Let us begin with a leucine. It sits in a helix of our target, a bacterial DUF4325 domain-containing protein, and in the starting model two binding loops of our nanobody meet over it. Every structure and binding effect we discuss is a computational call, based on how a prediction model judges the interface, and none is measured.

Here is the target: MIIQLNKFGTTLTSRQDGKEACNAYSSTLGSVADNEEIKIDFDGVVTFTPSWADEFITPILKIYGNRVKLMSTNNPSVNATLKLLAKIG

And here is the starting nanobody: QVQLVESGGGLVQVGGSLRLSCVVSGSIDFILYIGWYRQAPGKRREMVADIGLTGILKYAGSVKGRFTISRDNAKKTSYLQMNNVKPEDTGVYYCRLYNYNDYWGQGTQVTVSS

Computed backbone of the complex, before any changes:
Amino acid sequence: MIIQLNKFGTTLTSRQDGKEACNAYSSTLGSVADNEEIKIDFDGVVTFTPSWADEFITPILKIYGNRVKLMSTNNPSVNATLKLLAKIG
Amino acid sequence: QVQLVESGGGLVQVGGSLRLSCVVSGSIDFILYIGWYRQAPGKRREMVADIGLTGILKYAGSVKGRFTISRDNAKKTSYLQMNNVKPEDTGVYYCRLYNYNDYWGQGTQVTVSS
């Protein structure tokens, strides 16, 4: 399964919007097969913040763990956010 | 080049304890996921324990309560503390690191004897 984040917009900044996006996608996630990978696609995203990411990505990680793969991107906003989230661990 | 080197494997009696180490070396700025997998003969490699983004810990159901994963960011090392080991814990244990690419160690053998 590939989750294209640009379907939620190009400026992914507010905690509330991230929460709403996660809720809206929850039924689609329920159809993921056992052992199926979940890939997060950052293509088309301009701004990506820890607040939005924490409301969308963190719940998915709690359920699926390392089956979640983060697709590579050159976007500095995405890379800065992911580095910050990695430090929290 | 990123390299992962496992150590601490060996023979352990049922009910005993063993601690595995994985040292990460090479050019890497940060770690997105680090964890441990194992593979028994004739079986698929399975996740044992993982540390993901935001500090989320995941354990396979078969090891929960017995194994503990940790990491020391200053030493670029991950540890797997294996307590109360069982015969089904026998296998080759691999360290896995993810930072957009997957990196795997060579594996360390753990053999549980009765």

Numbering runs sequentially along each chain, with no antibody scheme. Our leucine is target L61, touched by Y33 of the binder's CDR1 and by L53 and I56 of CDR2. CDR3 lies along the target's strand at K69 and L70 and reaches the loop beyond. Each trial makes one change to the parent sequence, the best design so far.

## Trial 1: Y33D

We first try Y33D in CDR1, and the result is a large predicted loss. The tyrosine rests against target L61, N66 and V68 and hydrogen-bonds to the backbone of V68. With aspartate, the model cannot place the binder reliably. A short, charged side chain is probably a poor substitute for a ring on this partly nonpolar surface.

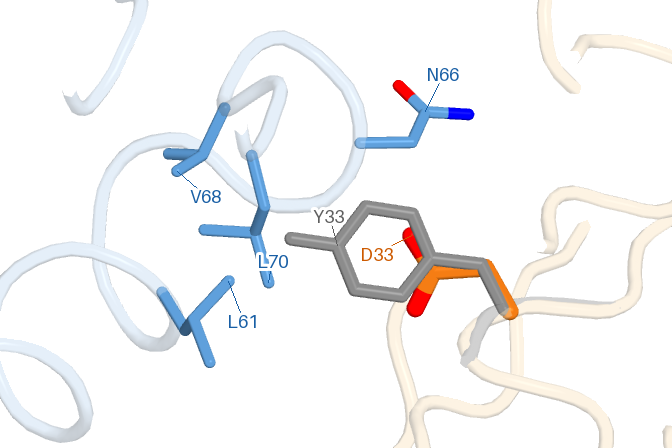
Y33D laid onto the earlier design's pose, with the old side chain gray, the new one orange, and target L61, N66, V68 and L70 blue. Only one of the repeated predictions is pictured each time, with dashes for its possible hydrogen bonds; only those that persist from model to model count as bonds in the text.

## Trial 2: F30D

F30D, also in CDR1, brings a large predicted loss. The phenylalanine leans on target K83, so we might imagine an aspartate pairing with that lysine, but no dependable pose emerges. The ring's nonpolar surface seems to matter more than an opposite charge.

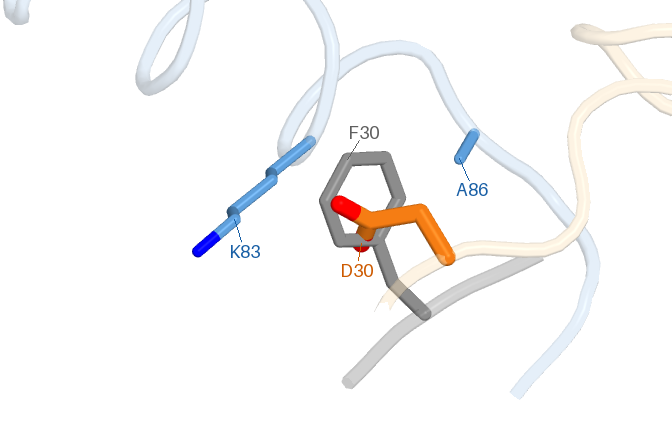
F30D beside target K83 and A86.

## Trial 3: F30Y

With F30Y we get a predicted loss. The ring that meets target K83 is kept and only a hydroxyl is added, yet the binder's placement becomes uncertain. Perhaps this spot dislikes polar groups, though we have no trustworthy contacts to confirm it.

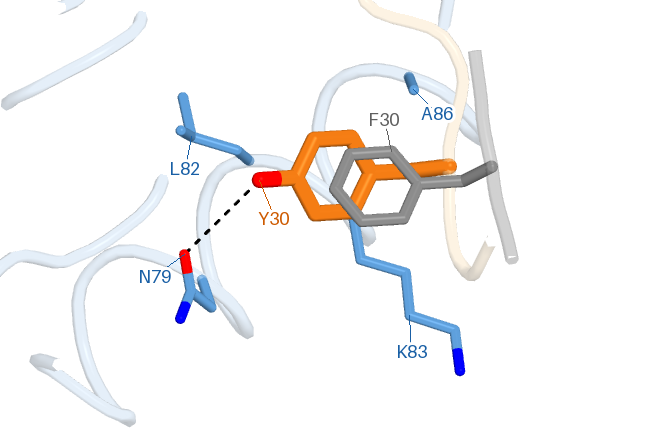
F30Y near target N79, L82, K83 and A86.

## Trial 4: G52L

In CDR2, G52L gives a large predicted gain. The glycine makes no consistent contact, whereas leucine reaches target L61 and G65. CDR1 adjusts too: binder F30 picks up target L70 and L82, and binder L32 picks up L61. In exchange, binder Y33 lets go of L61 and the V68 backbone, and binder I56 leaves target T58.

A side chain here plausibly fills a gap and helps seat the neighboring loop. G52L joins the parent sequence.

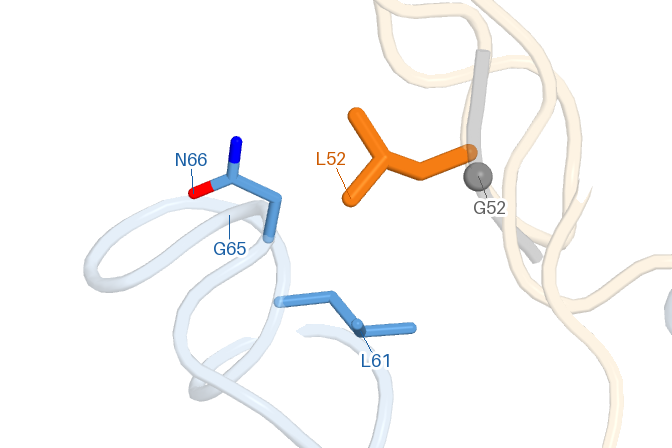
G52L with target L61, G65 and N66.

## Trial 5: Y100F

Moving to CDR3, Y100F produces a predicted loss. Phenylalanine keeps the tyrosine's packing on target L70, M71 and S72 and even adds L82, but it cannot hydrogen-bond to target N79. That bond appears to be worth more than the extra nonpolar contact.

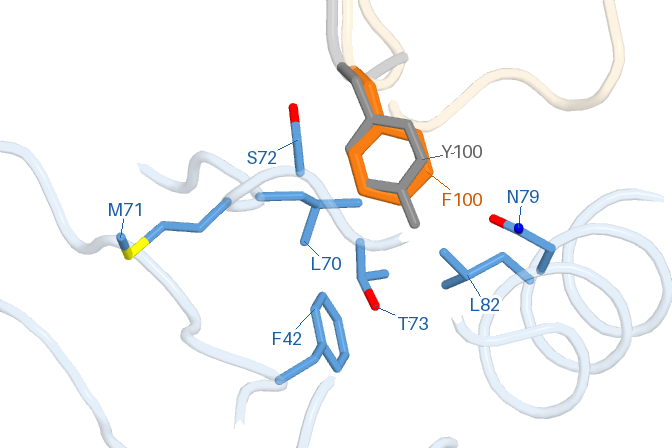
Y100F among target L70, M71, S72, N79 and L82.

## Trial 6: L52N

L52N leaves predicted binding about level. Where leucine presses on target L61 and G65, asparagine only grazes L61 and I88, while binder Y33 returns to L61 and switches hydrogen-bond partners. So the benefit over glycine may come from having a medium-sized side chain, whether polar or not. The parent sequence keeps leucine.

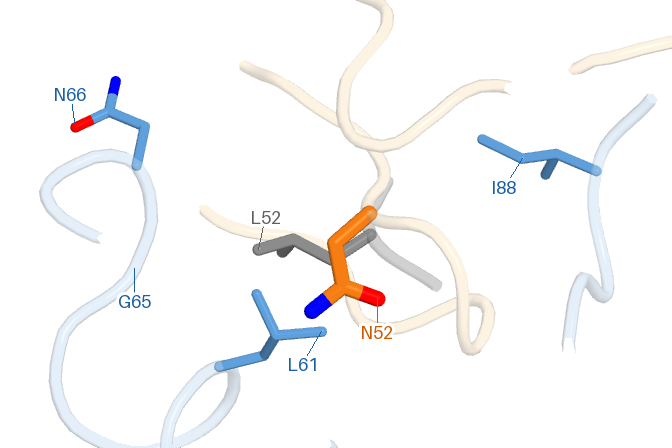
L52N with target L61, G65, N66 and I88.

## Trial 7: Y33R

The change Y33R comes out as a large predicted loss. In the current parent sequence, the tyrosine lies on target N66 and hydrogen-bonds to its backbone and to K69. Arginine holds on to N66 and bonds to the V68 backbone, but sets a positive charge beside K69. Binder F30 and L32 also lose the packing they gained with G52L. Repulsion may contribute, although the aspartate result suggests that neither charge replaces the ring.

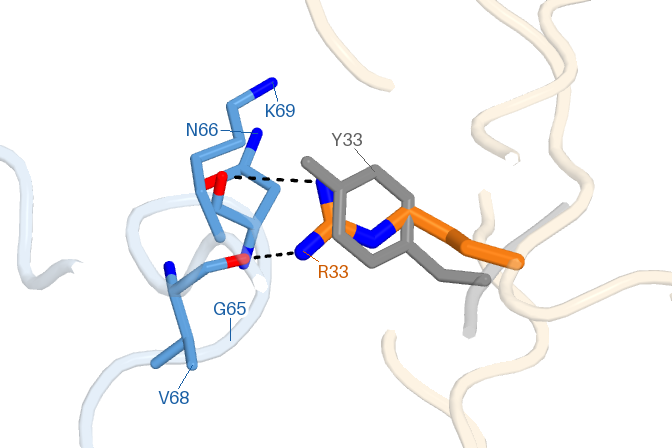
Y33R next to target N66, V68 and K69.

## Trial 8: I31Q

For I31Q in CDR1, we see a large predicted loss. The isoleucine only brushes target A86, yet with glutamine the model finds no convincing arrangement. So slight a contact does not explain this. Isoleucine may instead support the shape of its own loop.

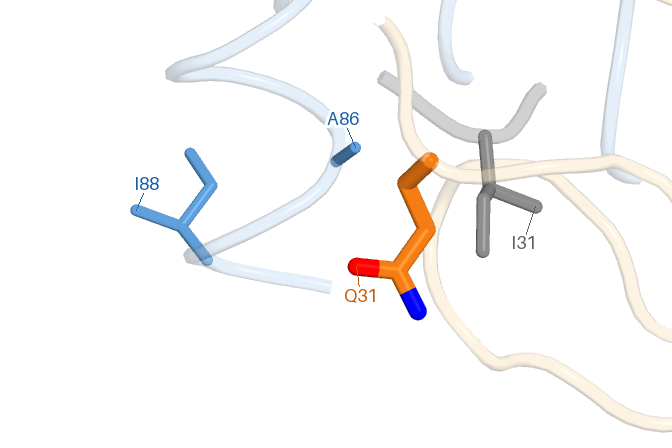
I31Q near target A86 and I88.

## Trial 9: T54W

T54W in CDR2 makes no real difference to predicted binding. Tryptophan keeps the threonine's packing and backbone hydrogen bond with target L85, spreads across target P50, D54, T58 and I88, and hydrogen-bonds to T58. Meanwhile, binder F30 comes off target L70 and L82, and binder L32 comes off L61. What one loop gains, the other apparently gives back, and threonine stays.

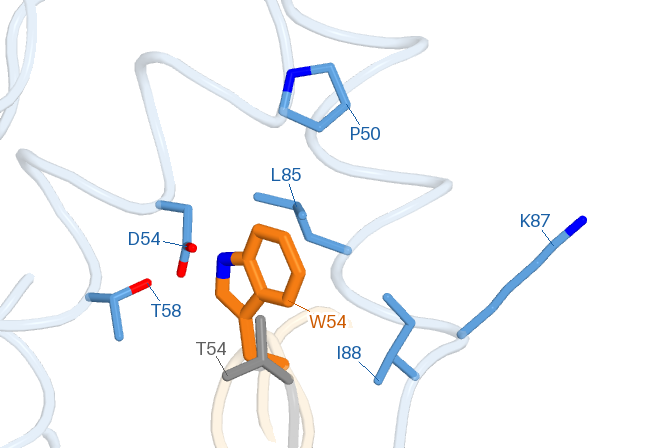
T54W with target P50, D54, T58, L85 and I88.

## Trial 10: Y100N

A large predicted loss follows from Y100N. Asparagine makes only glancing contact with target L70, M71 and S72, and the hydrogen bond to N79 disappears. It is probably too short for either of the tyrosine's jobs, which would explain why it fares worse than phenylalanine.

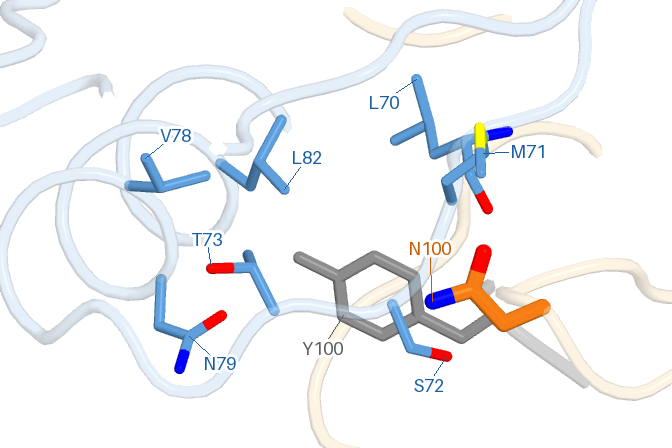
Y100N with target L70, M71, S72 and N79.

## Trial 11: L52W

Next is L52W, a large predicted loss. Leucine fits against target L61 and G65, but the tryptophan variant has no reliable binding pose. Since leucine and asparagine are both accepted, the likeliest reading is that the double ring is too big for the space.

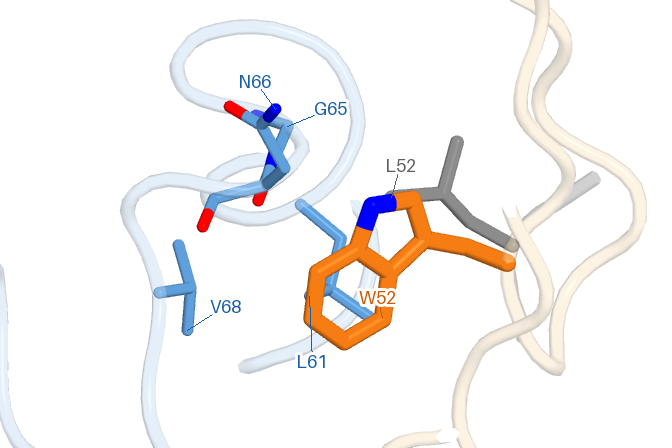
L52W beside target L61, G65, N66 and V68.

## Trial 12: Y100R

Y100R registers as a predicted loss. Arginine preserves the hydrogen bond to target N79 but gives up the packing on L70, M71 and S72. This mirrors phenylalanine: keeping either job alone costs something, and losing both, as asparagine does, costs more.

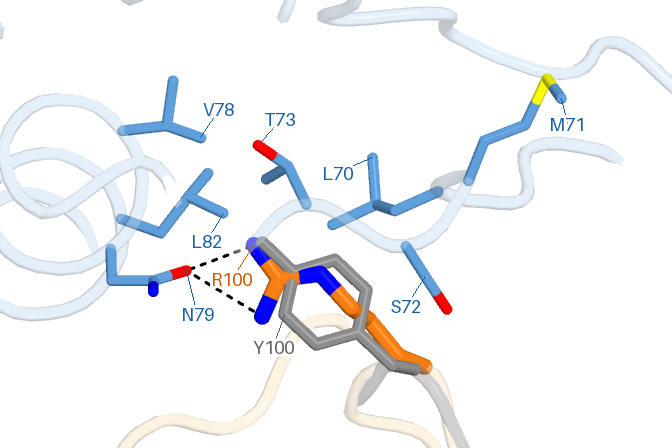
Y100R with target L70, M71, S72 and N79.

## Trial 13: I31N

When we try I31N, the outcome is a large predicted loss. A faint contact with target A86 becomes a faint one with I88. Although new hydrogen bonds form elsewhere, binder F30 slips off target L70 and binder L32 off L61. Together with glutamine, this hints that a polar residue at position 31 unsettles CDR1.

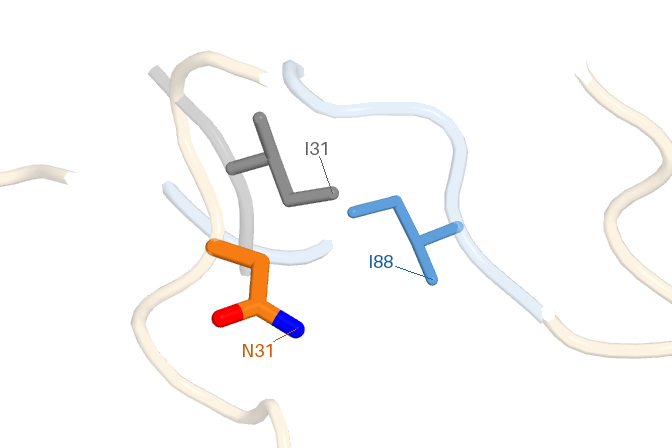
I31N near target I88.

## Trial 14: L53W

With L53W in CDR2, predicted binding is essentially unchanged. Tryptophan retains the leucine's contacts with target L61, L85 and A86, extends to A53, I57 and L82, and hydrogen-bonds to T58. There is evidently room in the model for a larger group, but the contacts do not tell us why filling it brings no benefit. Leucine remains.

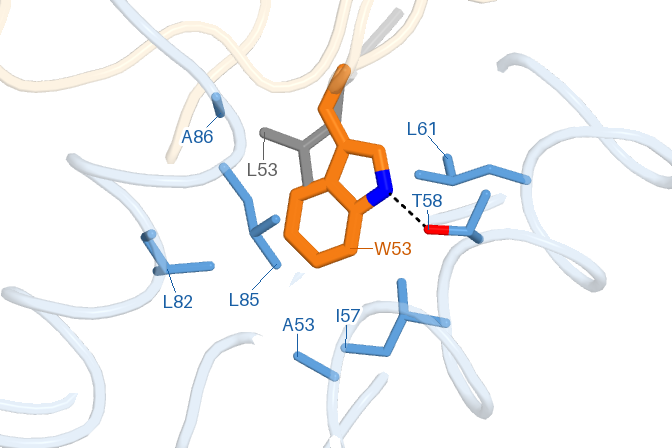
L53W among target A53, I57, T58, L61, L82, L85 and A86.

## Trial 15: Y98E

Y98E in CDR3 is roughly neutral for predicted binding. Both side chains lie against target K69, and glutamate trades the hydrogen bond to the target's L70 backbone for a salt bridge with that lysine. It looks like an even exchange, so the parent sequence keeps tyrosine.

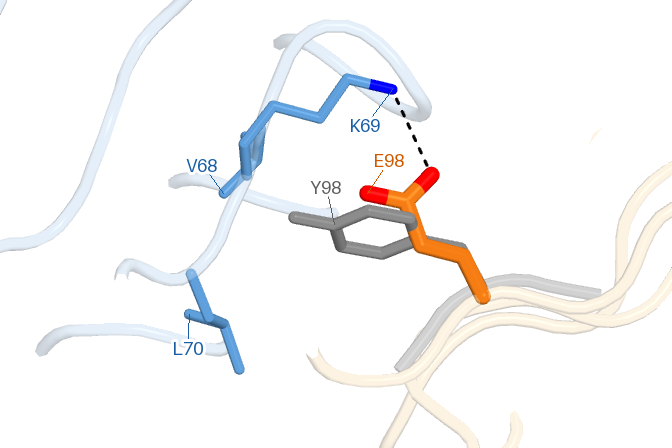
Y98E beside target V68, K69 and L70.

## Trial 16: L53V

The result of L53V is a predicted loss. Valine still touches target L85 and A86 but no longer reaches L61, and binder T54 stops packing on L85. The shorter side chain probably leaves this hydrophobic patch underfilled.

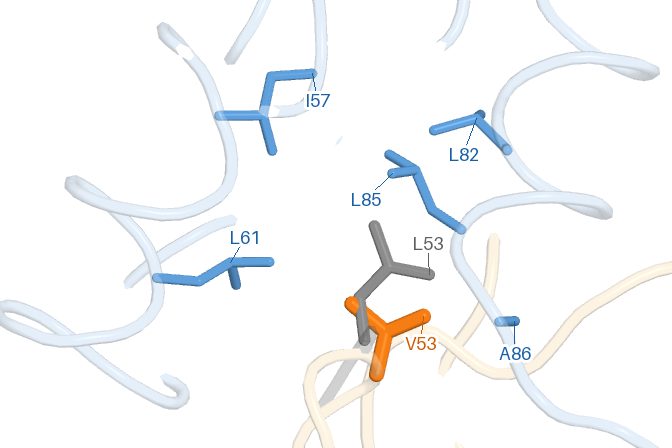
L53V with target I57, L61, L82, L85 and A86.

## Trial 17: R96P

R96P in CDR3 leads to a predicted loss. The arginine sits close to target K69, so removing its charge might seem helpful. But proline makes no lasting contact, binder F30 leaves target K83, and binder Y33 loses its bond to the N66 backbone. Proline's rigid ring may distort the base of the loop, so we learn little about the charge itself.

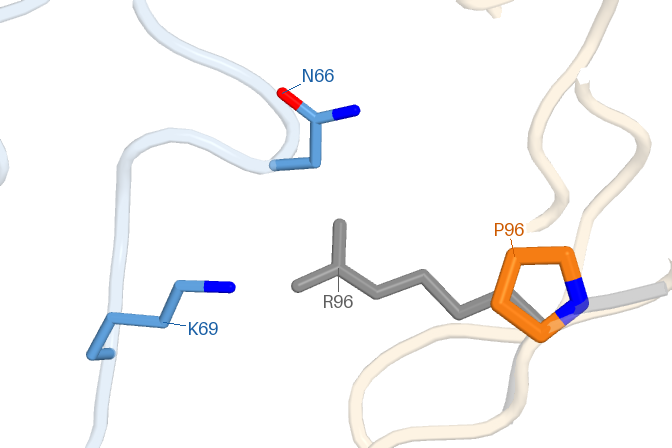
R96P near target N66 and K69.

## Trial 18: L53F

From L53F we get a predicted loss. Phenylalanine keeps target L61, L85 and A86 and adds I57, L70 and L82, but binder F30 loses L70 and L82, and binder L32 loses L61. The ring may be competing with CDR1 for the same surface. The larger tryptophan spares those contacts, so shape seems to matter beyond size alone.

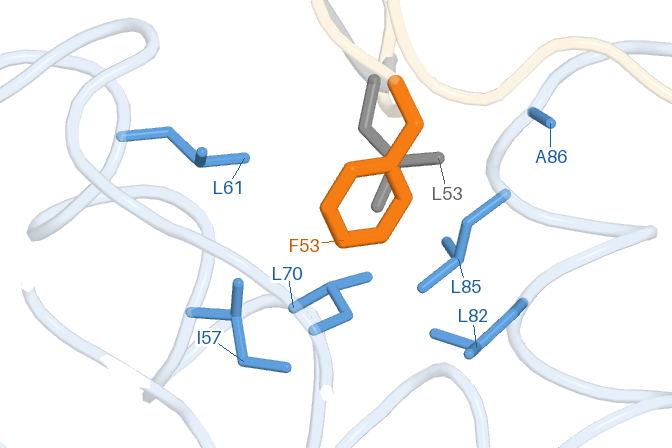
L53F among target I57, L61, L70, L82, L85 and A86.

## Trial 19: Y33F

Y33F yields a predicted gain. Phenylalanine gives up the tyrosine's hydrogen bonds to the target's N66 backbone and K69, and packs against both residues instead. Binder D50 now hydrogen-bonds to N66, binder G55 forms a backbone bond with target I88, and binder I56 regains T58, though binder L52 releases L61.

Considering aspartate and arginine too, this position seems to want an uncharged ring, and dropping the hydroxyl may let its neighbors settle. Y33F is carried forward.

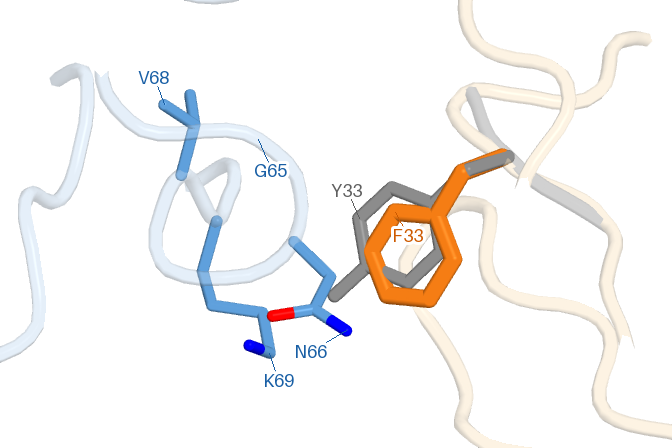
Y33F with target G65, N66, V68 and K69.

## What this target wants

Our best design combines G52L and Y33F, for a large predicted gain over the start and a confidently modelled interface.

Here is its sequence: QVQLVESGGGLVQVGGSLRLSCVVSGSIDFILFIGWYRQAPGKRREMVADILLTGILKYAGSVKGRFTISRDNAKKTSYLQMNNVKPEDTGVYYCRLYNYNDYWGQGTQVTVSS

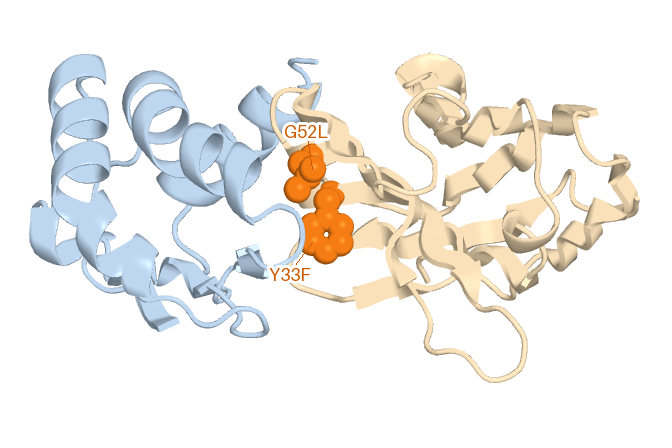
The whole final complex, with the target pale blue, the binder pale orange and the side chains that differ from the start as orange spheres.

The predictions favor nonpolar cover for the target's leucines, L61, L70, L82 and L85, supplied by binder F30, L32 and L53. They favor keeping isoleucine at binder position 31, although it hardly meets the target, and phenylalanine at 33, against target N66 and K69. Binder position 52, by target G65, does best with a medium-sized side chain such as leucine or asparagine. At binder position 100, tyrosine offers both a ring for target L70, M71 and S72 and a hydroxyl for N79. Binder positions 54 and 98 look more forgiving, accepting tryptophan and glutamate respectively, with no predicted gain.

On the binder, the predictions argue against polar replacements at 30 and 31, charge at 33, glycine or tryptophan at 52, valine or phenylalanine at 53, and proline at 96. Extra contact for one side chain is not enough, and the predictions tend to favor designs that also leave CDR1 seated on the target's leucines.